Fitting a helical minibinder to a surface of aromatic rings and long charged side chains

An exposed phenylalanine ring is an inviting thing to bind, but arginine and lysine neighbors complicate the job. A binder has to cover the greasy ring while leaving those charges access to water or to a polar partner. That is the problem posed by one helix of our target, a bacterial DUF4124 domain-containing protein.

Target sequence: MRYLSLLFFGAFSAQATVYKCDTNGVVEFSQFPCADNAEALDMRPVGTALSGTPGEFRQQVDAVKRRSRFVEFQIAKLEQERTQAVDELKSEQYKLRRSFPRAEELTAIAQKIERTEQRYAERISTERATLRGLQAQVVTLERQYAQTSN

Starting binder, 73 residues: PSMAELRRMRAQVIQAARDGNRQRLADLMDELIDDMFEVFREQRRSGGRNAREIQELIDEILSIYQIADAALQ

A model of the two together, with the target as the first chain:
Amino acid sequence: MRYLSLLFFGAFSAQATVYKCDTNGVVEFSQFPCADNAEALDMRPVGTALSGTPGEFRQQVDAVKRRSRFVEFQIAKLEQERTQAVDELKSEQYKLRRSFPRAEELTAIAQKIERTEQRYAERISTERATLRGLQAQVVTLERQYAQTSN
Amino acid sequence: PSMAELRRMRAQVIQAARDGNRQRLADLMDELIDDMFEVFREQRRSGGRNAREIQELIDEILSIYQIADAALQ
């Protein structure tokens, strides 16, 4: 019995290292360090040290899913903030148009709206990439568990 | 959720962290996420009328969640 358990743990070492790379808000997953800020995802402790029981595996998966739900919440918060900021600027633009504006003033407020929308779009894109990474991590954990269970 | 309910939730999170009760912290974090999506649904229904109050609720839920997350560290 004890020797069988030791052989079971030995099988976990076959997993390849995965790196998370974030380049200008674009997230990529690679078997190689693909950027200076490459973050090695440590799959072995989650799958290797704890995959002996279904309860321990489920706790690990639940933790990643919970973080995924939190990132979904962060995206929703950013979308709400974007709407508020843009609506305020559009209100300012409306008032400006009614006050005989100079062409430069109209251009400036239009550019401010565009920059504001772009800043939020970049932040939201980053969080959506994080969400995709967490969802991929769940798939990886589930696959590791199936491999160690036969 | 109300601010009073969130104050009670904060106390529960702090006590669970002091007790080292990891399952309780995880359960409270799931409840906080559920509360947050409920707040967003209310914001959409209200058409933005209660924006200040809704923002305060969102900020409080985030603060409590971060305490629980740090404790689960």

Nothing here has been measured: all structures and outcomes come from computational prediction.

At the start, the binder's second helix lays Met29 against target Arg66, Ile33 against Arg69, and Met36 and Phe40 against Phe73. Its Asp30 and Asp34 form salt bridges with the same arginines. From the third helix, Ile58, Leu62 and Tyr65 cover a stretch running from target Phe70 to Lys77. Each trial is compared with the parent sequence, meaning the best design so far.

The first trial combines D59H and L62M in the third helix, and predicted affinity rises. Asp59 only grazed target Lys77, and His59 has no lasting contact. Leu62 lay against target Phe70, Phe73 and Lys77, while the flexible Met62 concentrates on Phe70. The binder also repositions, bringing its Phe37 onto target Phe73. This trial cannot separate the swaps, and both enter the parent sequence.

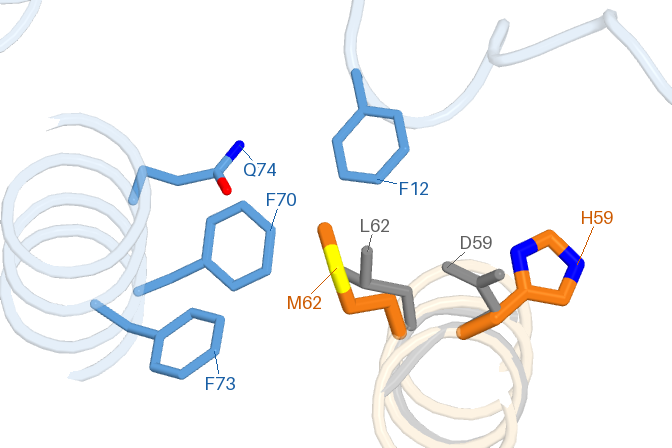
L62M and D59H near target Phe70, Phe73 and Gln74, with the old binder overlaid on the new pose, old side chains in gray, new in orange and target residues in blue. Here and below, any dashes link polar atoms that lie close in one sampled model; some don't hold up in repeat predictions, and the text doesn't count them.

I33L, in the second helix, gives a better predicted binder and is kept. Ile33 rested on target Arg66 and Arg69, and Leu33 reaches Phe70 as well. Leucine branches farther from the backbone, which may let the same amount of hydrocarbon extend to the ring.

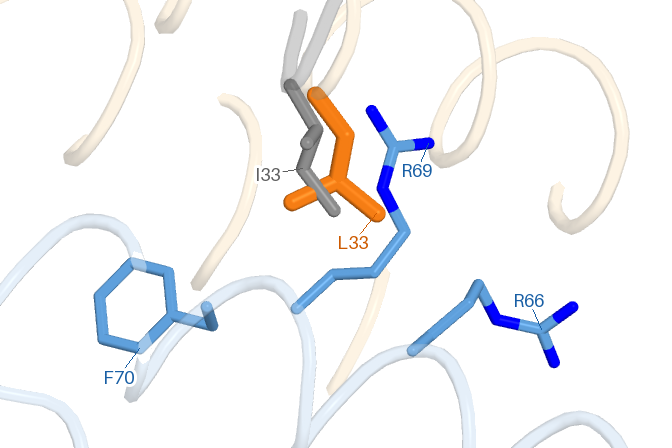
I33L with target Arg66, Arg69 and Phe70.

One turn along, M36F comes out far behind in the prediction and is dropped. Both side chains touch target Phe70 and Phe73, but elsewhere the binder's Ile67 loses target Phe29. A rigid ring may fit this space less comfortably than a chain that can bend.

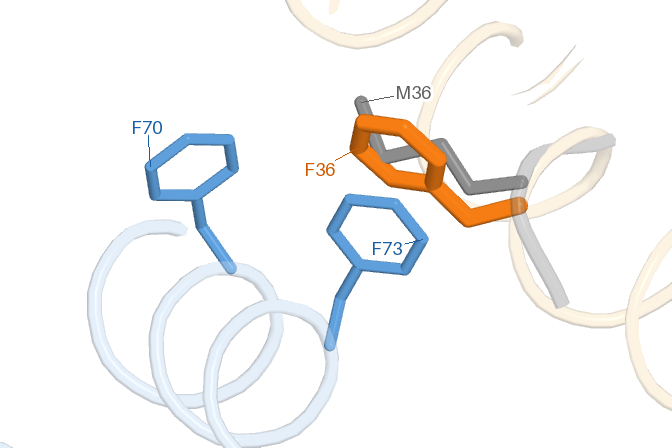
M36F with target Phe70 and Phe73.

R52K leaves predicted binding essentially unchanged, so Arg52 stays. This third-helix swap preserves the charge, and neither residue holds a contact with the target, although the pose moves.

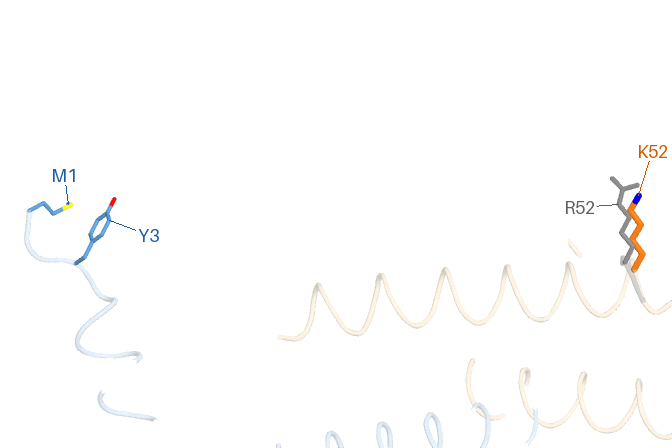
R52K with target Met1 and Tyr3.

With F37S, the design is expected to be a stronger binder, and it becomes the parent sequence. Phe37, in the second helix, leaned on target Glu72 and Phe73, whereas Ser37 hydrogen bonds to Arg69. The binder's Leu33 gains Phe73 and a backbone hydrogen bond to Arg69, while its Met36, Phe40 and Ile58 each give up some packing. Removing the ring plausibly lets the helix settle better around Leu33.

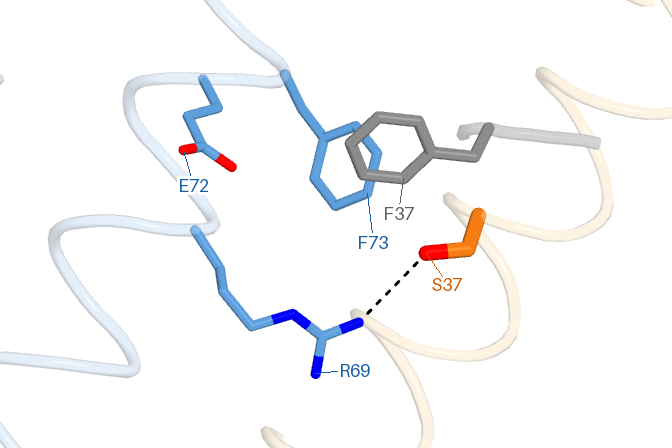
F37S with target Arg69, Glu72 and Phe73.

H59D restores the original aspartate and makes little difference to predicted affinity. Asp59 forms a salt bridge with target Lys77 where histidine had no stable partner, but exposed ion pairs often gain little over contact with water. The result hints that Met62 supplied the first trial's benefit. His59 remains.

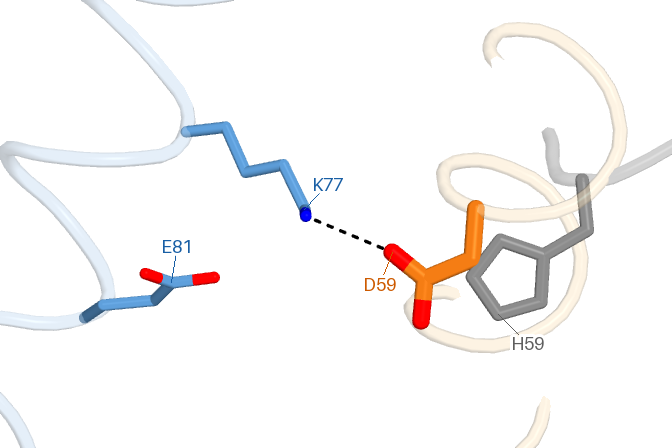
H59D with target Lys77 and Glu81.

L33S makes a much poorer predicted binder and is discarded. Serine hydrogen bonds to target Arg69 but cannot replace leucine's packing across Arg66, Arg69, Phe70 and Phe73. The binder shifts, and although its Tyr65 and Gln43 find new packing, the Asp30 and Asp34 salt bridges and the Ser37 hydrogen bond disappear. Leu33 seems to hold its polar neighbors in place.

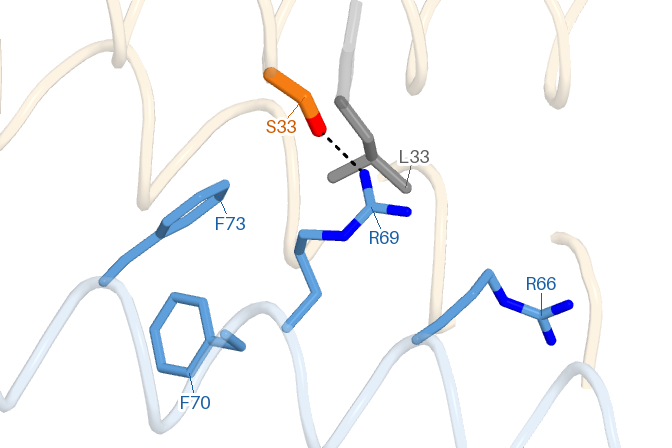
L33S with target Arg66, Arg69, Phe70 and Phe73.

Y65I, in the third helix, finishes about level in the prediction and is not adopted. Isoleucine sits against target Phe70 as tyrosine did, and in the shifted pose the binder's Gln73 hydrogen bonds to target Arg67. Covering Phe70 apparently does not require a ring.

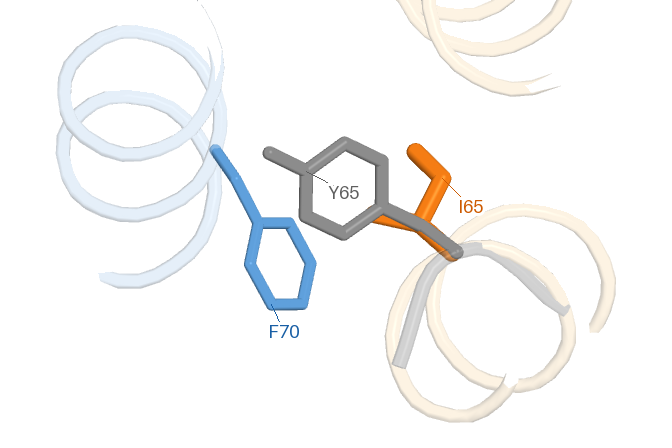
Y65I with target Phe70, the old binder overlaid on the new pose.

When L33Q and Q43L are made together, predicted affinity falls sharply, and neither is kept. The parent sequence has Leu33 among the target's rings and arginines, and Gln43, farther along the second helix, hydrogen bonded to target Gln80. The variant cannot be placed reliably, so its contacts are unknown. A polar residue at 33 is a natural suspect after L33S, but the swaps are not tested separately.

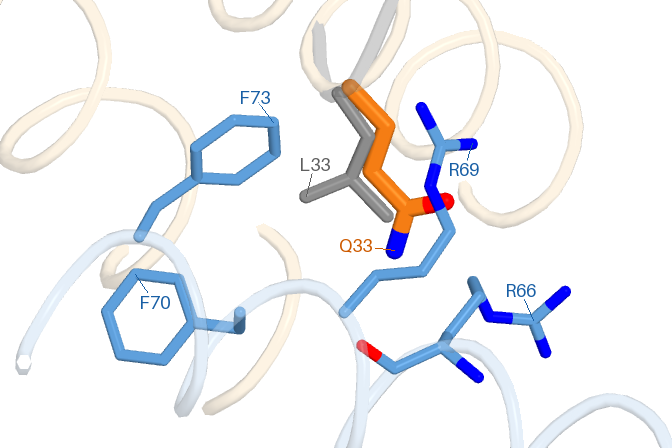
L33Q with target Arg66, Arg69, Phe70 and Phe73, the variant overlaid on the earlier pose.

A26W has no appreciable effect on predicted binding, and alanine stays. Ala26, in the second helix, just brushes target Arg66, while tryptophan lies against both Arg66 and Gln59. The binder's Gln55, Gln66 and Ala70 also pick up target Gln84, Met43 and Leu41, respectively. More contact does not automatically improve the prediction.

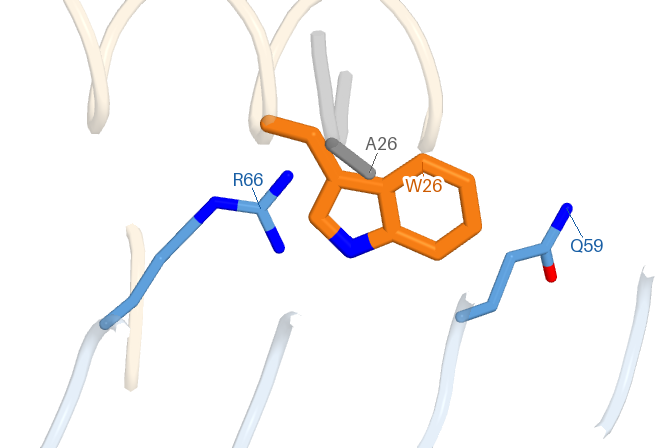
A26W with target Gln59 and Arg66.

S37V is expected to be a weaker binder, so serine is retained. Valine cannot make the side-chain hydrogen bond to target Arg69, and only skims that residue and Phe73. The pose changes, adding a bond from binder Gln55 to target Gln84 but breaking Leu33's backbone bond to Arg69. Even modest bulk here may disturb how the helix sits.

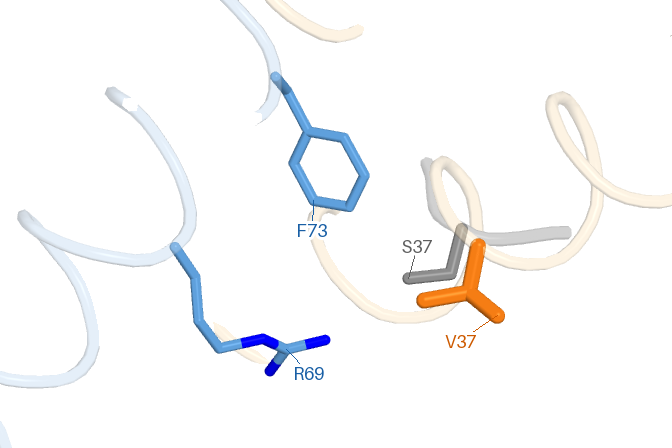
S37V with target Arg69 and Phe73.

Predicted affinity holds steady with Q66E, which is not carried forward. Glutamine and glutamate both rest on target Phe70 from the third helix, suggesting that their shared shape matters more than charge. The bond from binder Gln55 to target Gln84 appears again, without evident benefit.

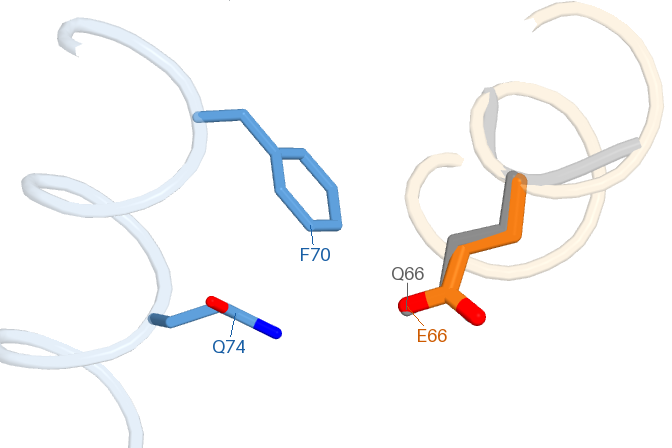
Q66E with target Phe70 and Gln74, the old binder overlaid on the new pose.

Under S37Y, predicted binding is reduced, and the parent sequence stands. Tyrosine gives up serine's bond to target Arg69 for a glancing touch on Phe73, though binder Phe40 regains target Lys77. Phenylalanine, valine and tyrosine all trail serine here, which points to a preference for something small.

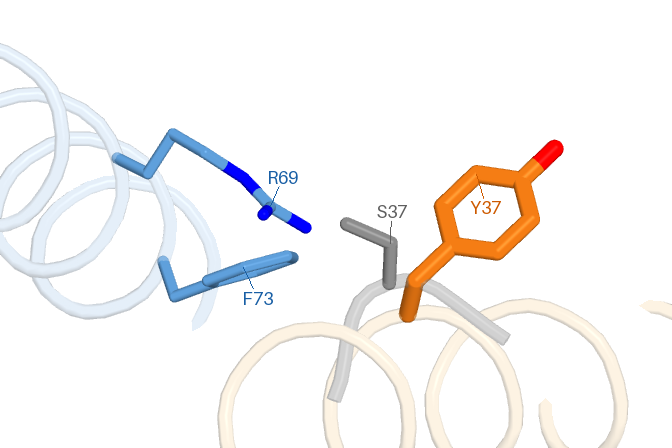
S37Y with target Arg69 and Phe73.

Y65P falls far behind in the prediction and is rejected. Tyr65 covered target Phe70, while the proline variant has no dependable pose. Proline lacks the backbone hydrogen that a helix needs, so it probably distorts the third helix.

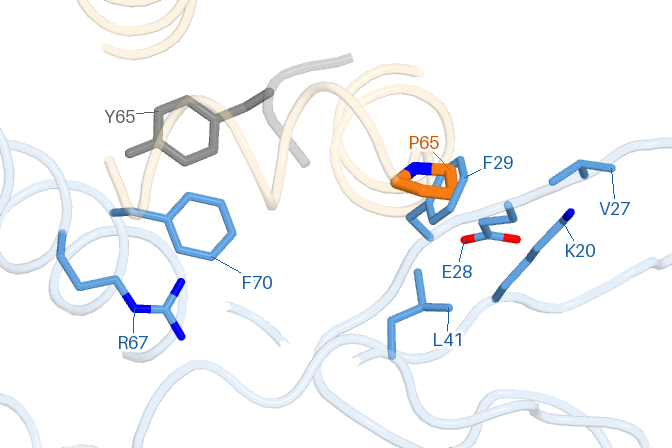
Y65P with target residues including Phe29, Arg67 and Phe70, the variant overlaid on the earlier pose.

F40Y is about as good a predicted binder as the parent sequence, which keeps phenylalanine. The ring still lies on target Phe73 and Ala76, and tyrosine adds hydrogen bonding to the backbone of Phe73 and Lys77. The pose shifts, and binder Gln55 again meets target Gln84. The new bonds may merely repay the cost of taking polar groups out of water.

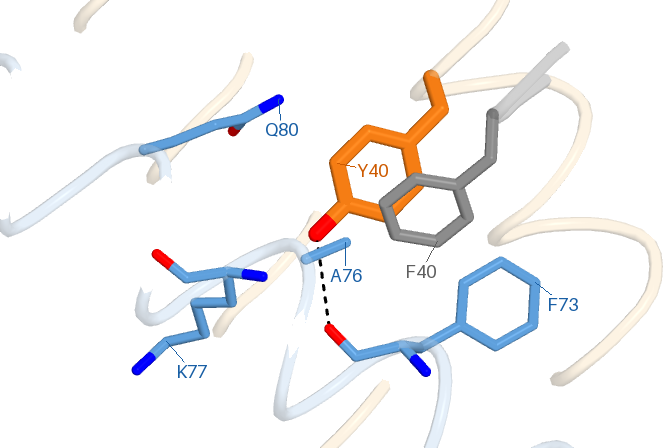
F40Y with target Phe73, Ala76, Lys77 and Gln80.

Y65M comes out ahead in the prediction and joins the parent sequence. Methionine keeps tyrosine's contact with target Phe70, the binder's Met29 and Asp69 now reach that ring too, and its Gln73 hydrogen bonds to target Arg67. A slender, unbranched chain may let neighbors close in where tyrosine and isoleucine do not. Ser37 loses its bond to target Arg69, so that bond is apparently dispensable.

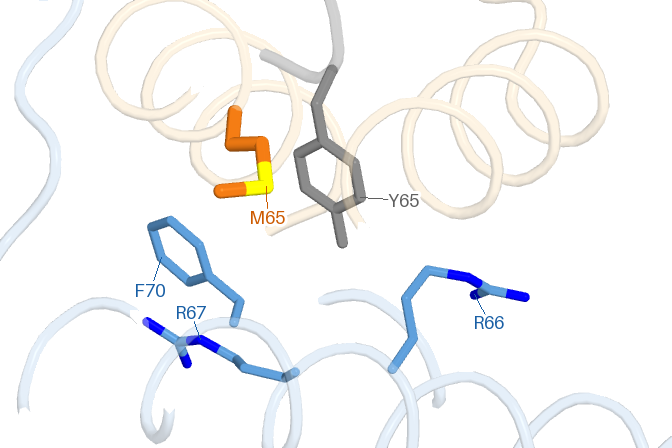
Y65M with target Arg66, Arg67 and Phe70.

With A26Y, predicted affinity drops steeply, and the swap is left out. Tyrosine presses on target Arg66, which alanine hardly reached, and the binder moves. Ser37 recovers its bond to target Arg69, but Met29 and Asp69 leave target Phe70, and binder Gln73 stops packing against Arg67. Size alone cannot explain this, since tryptophan was tolerated, albeit before Met65 arrived.

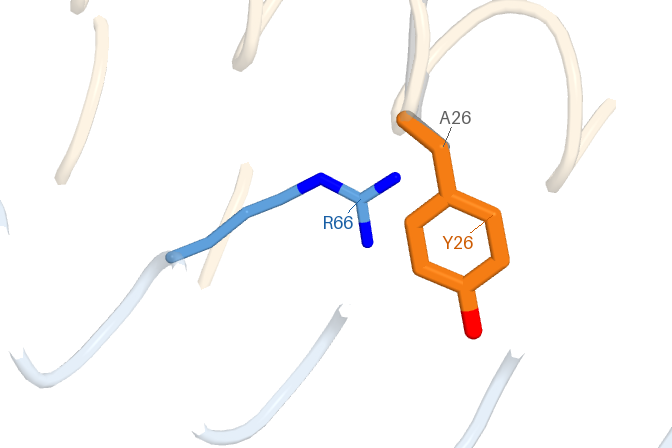
A26Y with target Arg66, the old binder overlaid on the new pose.

The best design carries I33L, F37S, D59H, L62M and Y65M. It is expected to be a much stronger binder than the starting design, and its interface is modelled with confidence.

Final sequence: PSMAELRRMRAQVIQAARDGNRQRLADLMDELLDDMSEVFREQRRSGGRNAREIQELIHEIMSIMQIADAALQ

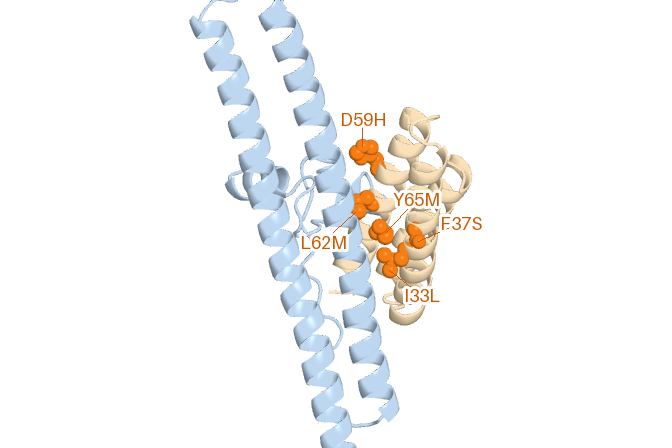
The final complex, with the target in pale blue, the binder in pale orange and side chains that differ from the start as orange spheres.

For this target, the predictions favor adaptable hydrophobic side chains around Phe70 and Phe73. On the binder, that means leucine at 33, spanning both rings and the neighboring arginines, methionines at 29, 36, 62 and 65, and an aromatic ring at 40. Position 37 does best with a small serine. Around this core, binder Asp30, Asp34 and Asp69 pair with target Arg66, Arg69 and Arg67, respectively, and binder Gln43 bonds to target Gln80. Positions 52, 59 and 66 tolerate the swaps tried, and extra bonds at the rim bring little by themselves. The predictions argue against a polar residue at 33, phenylalanine at 36, added bulk at 37, proline at 65 and, at least alongside Met65, tyrosine at 26.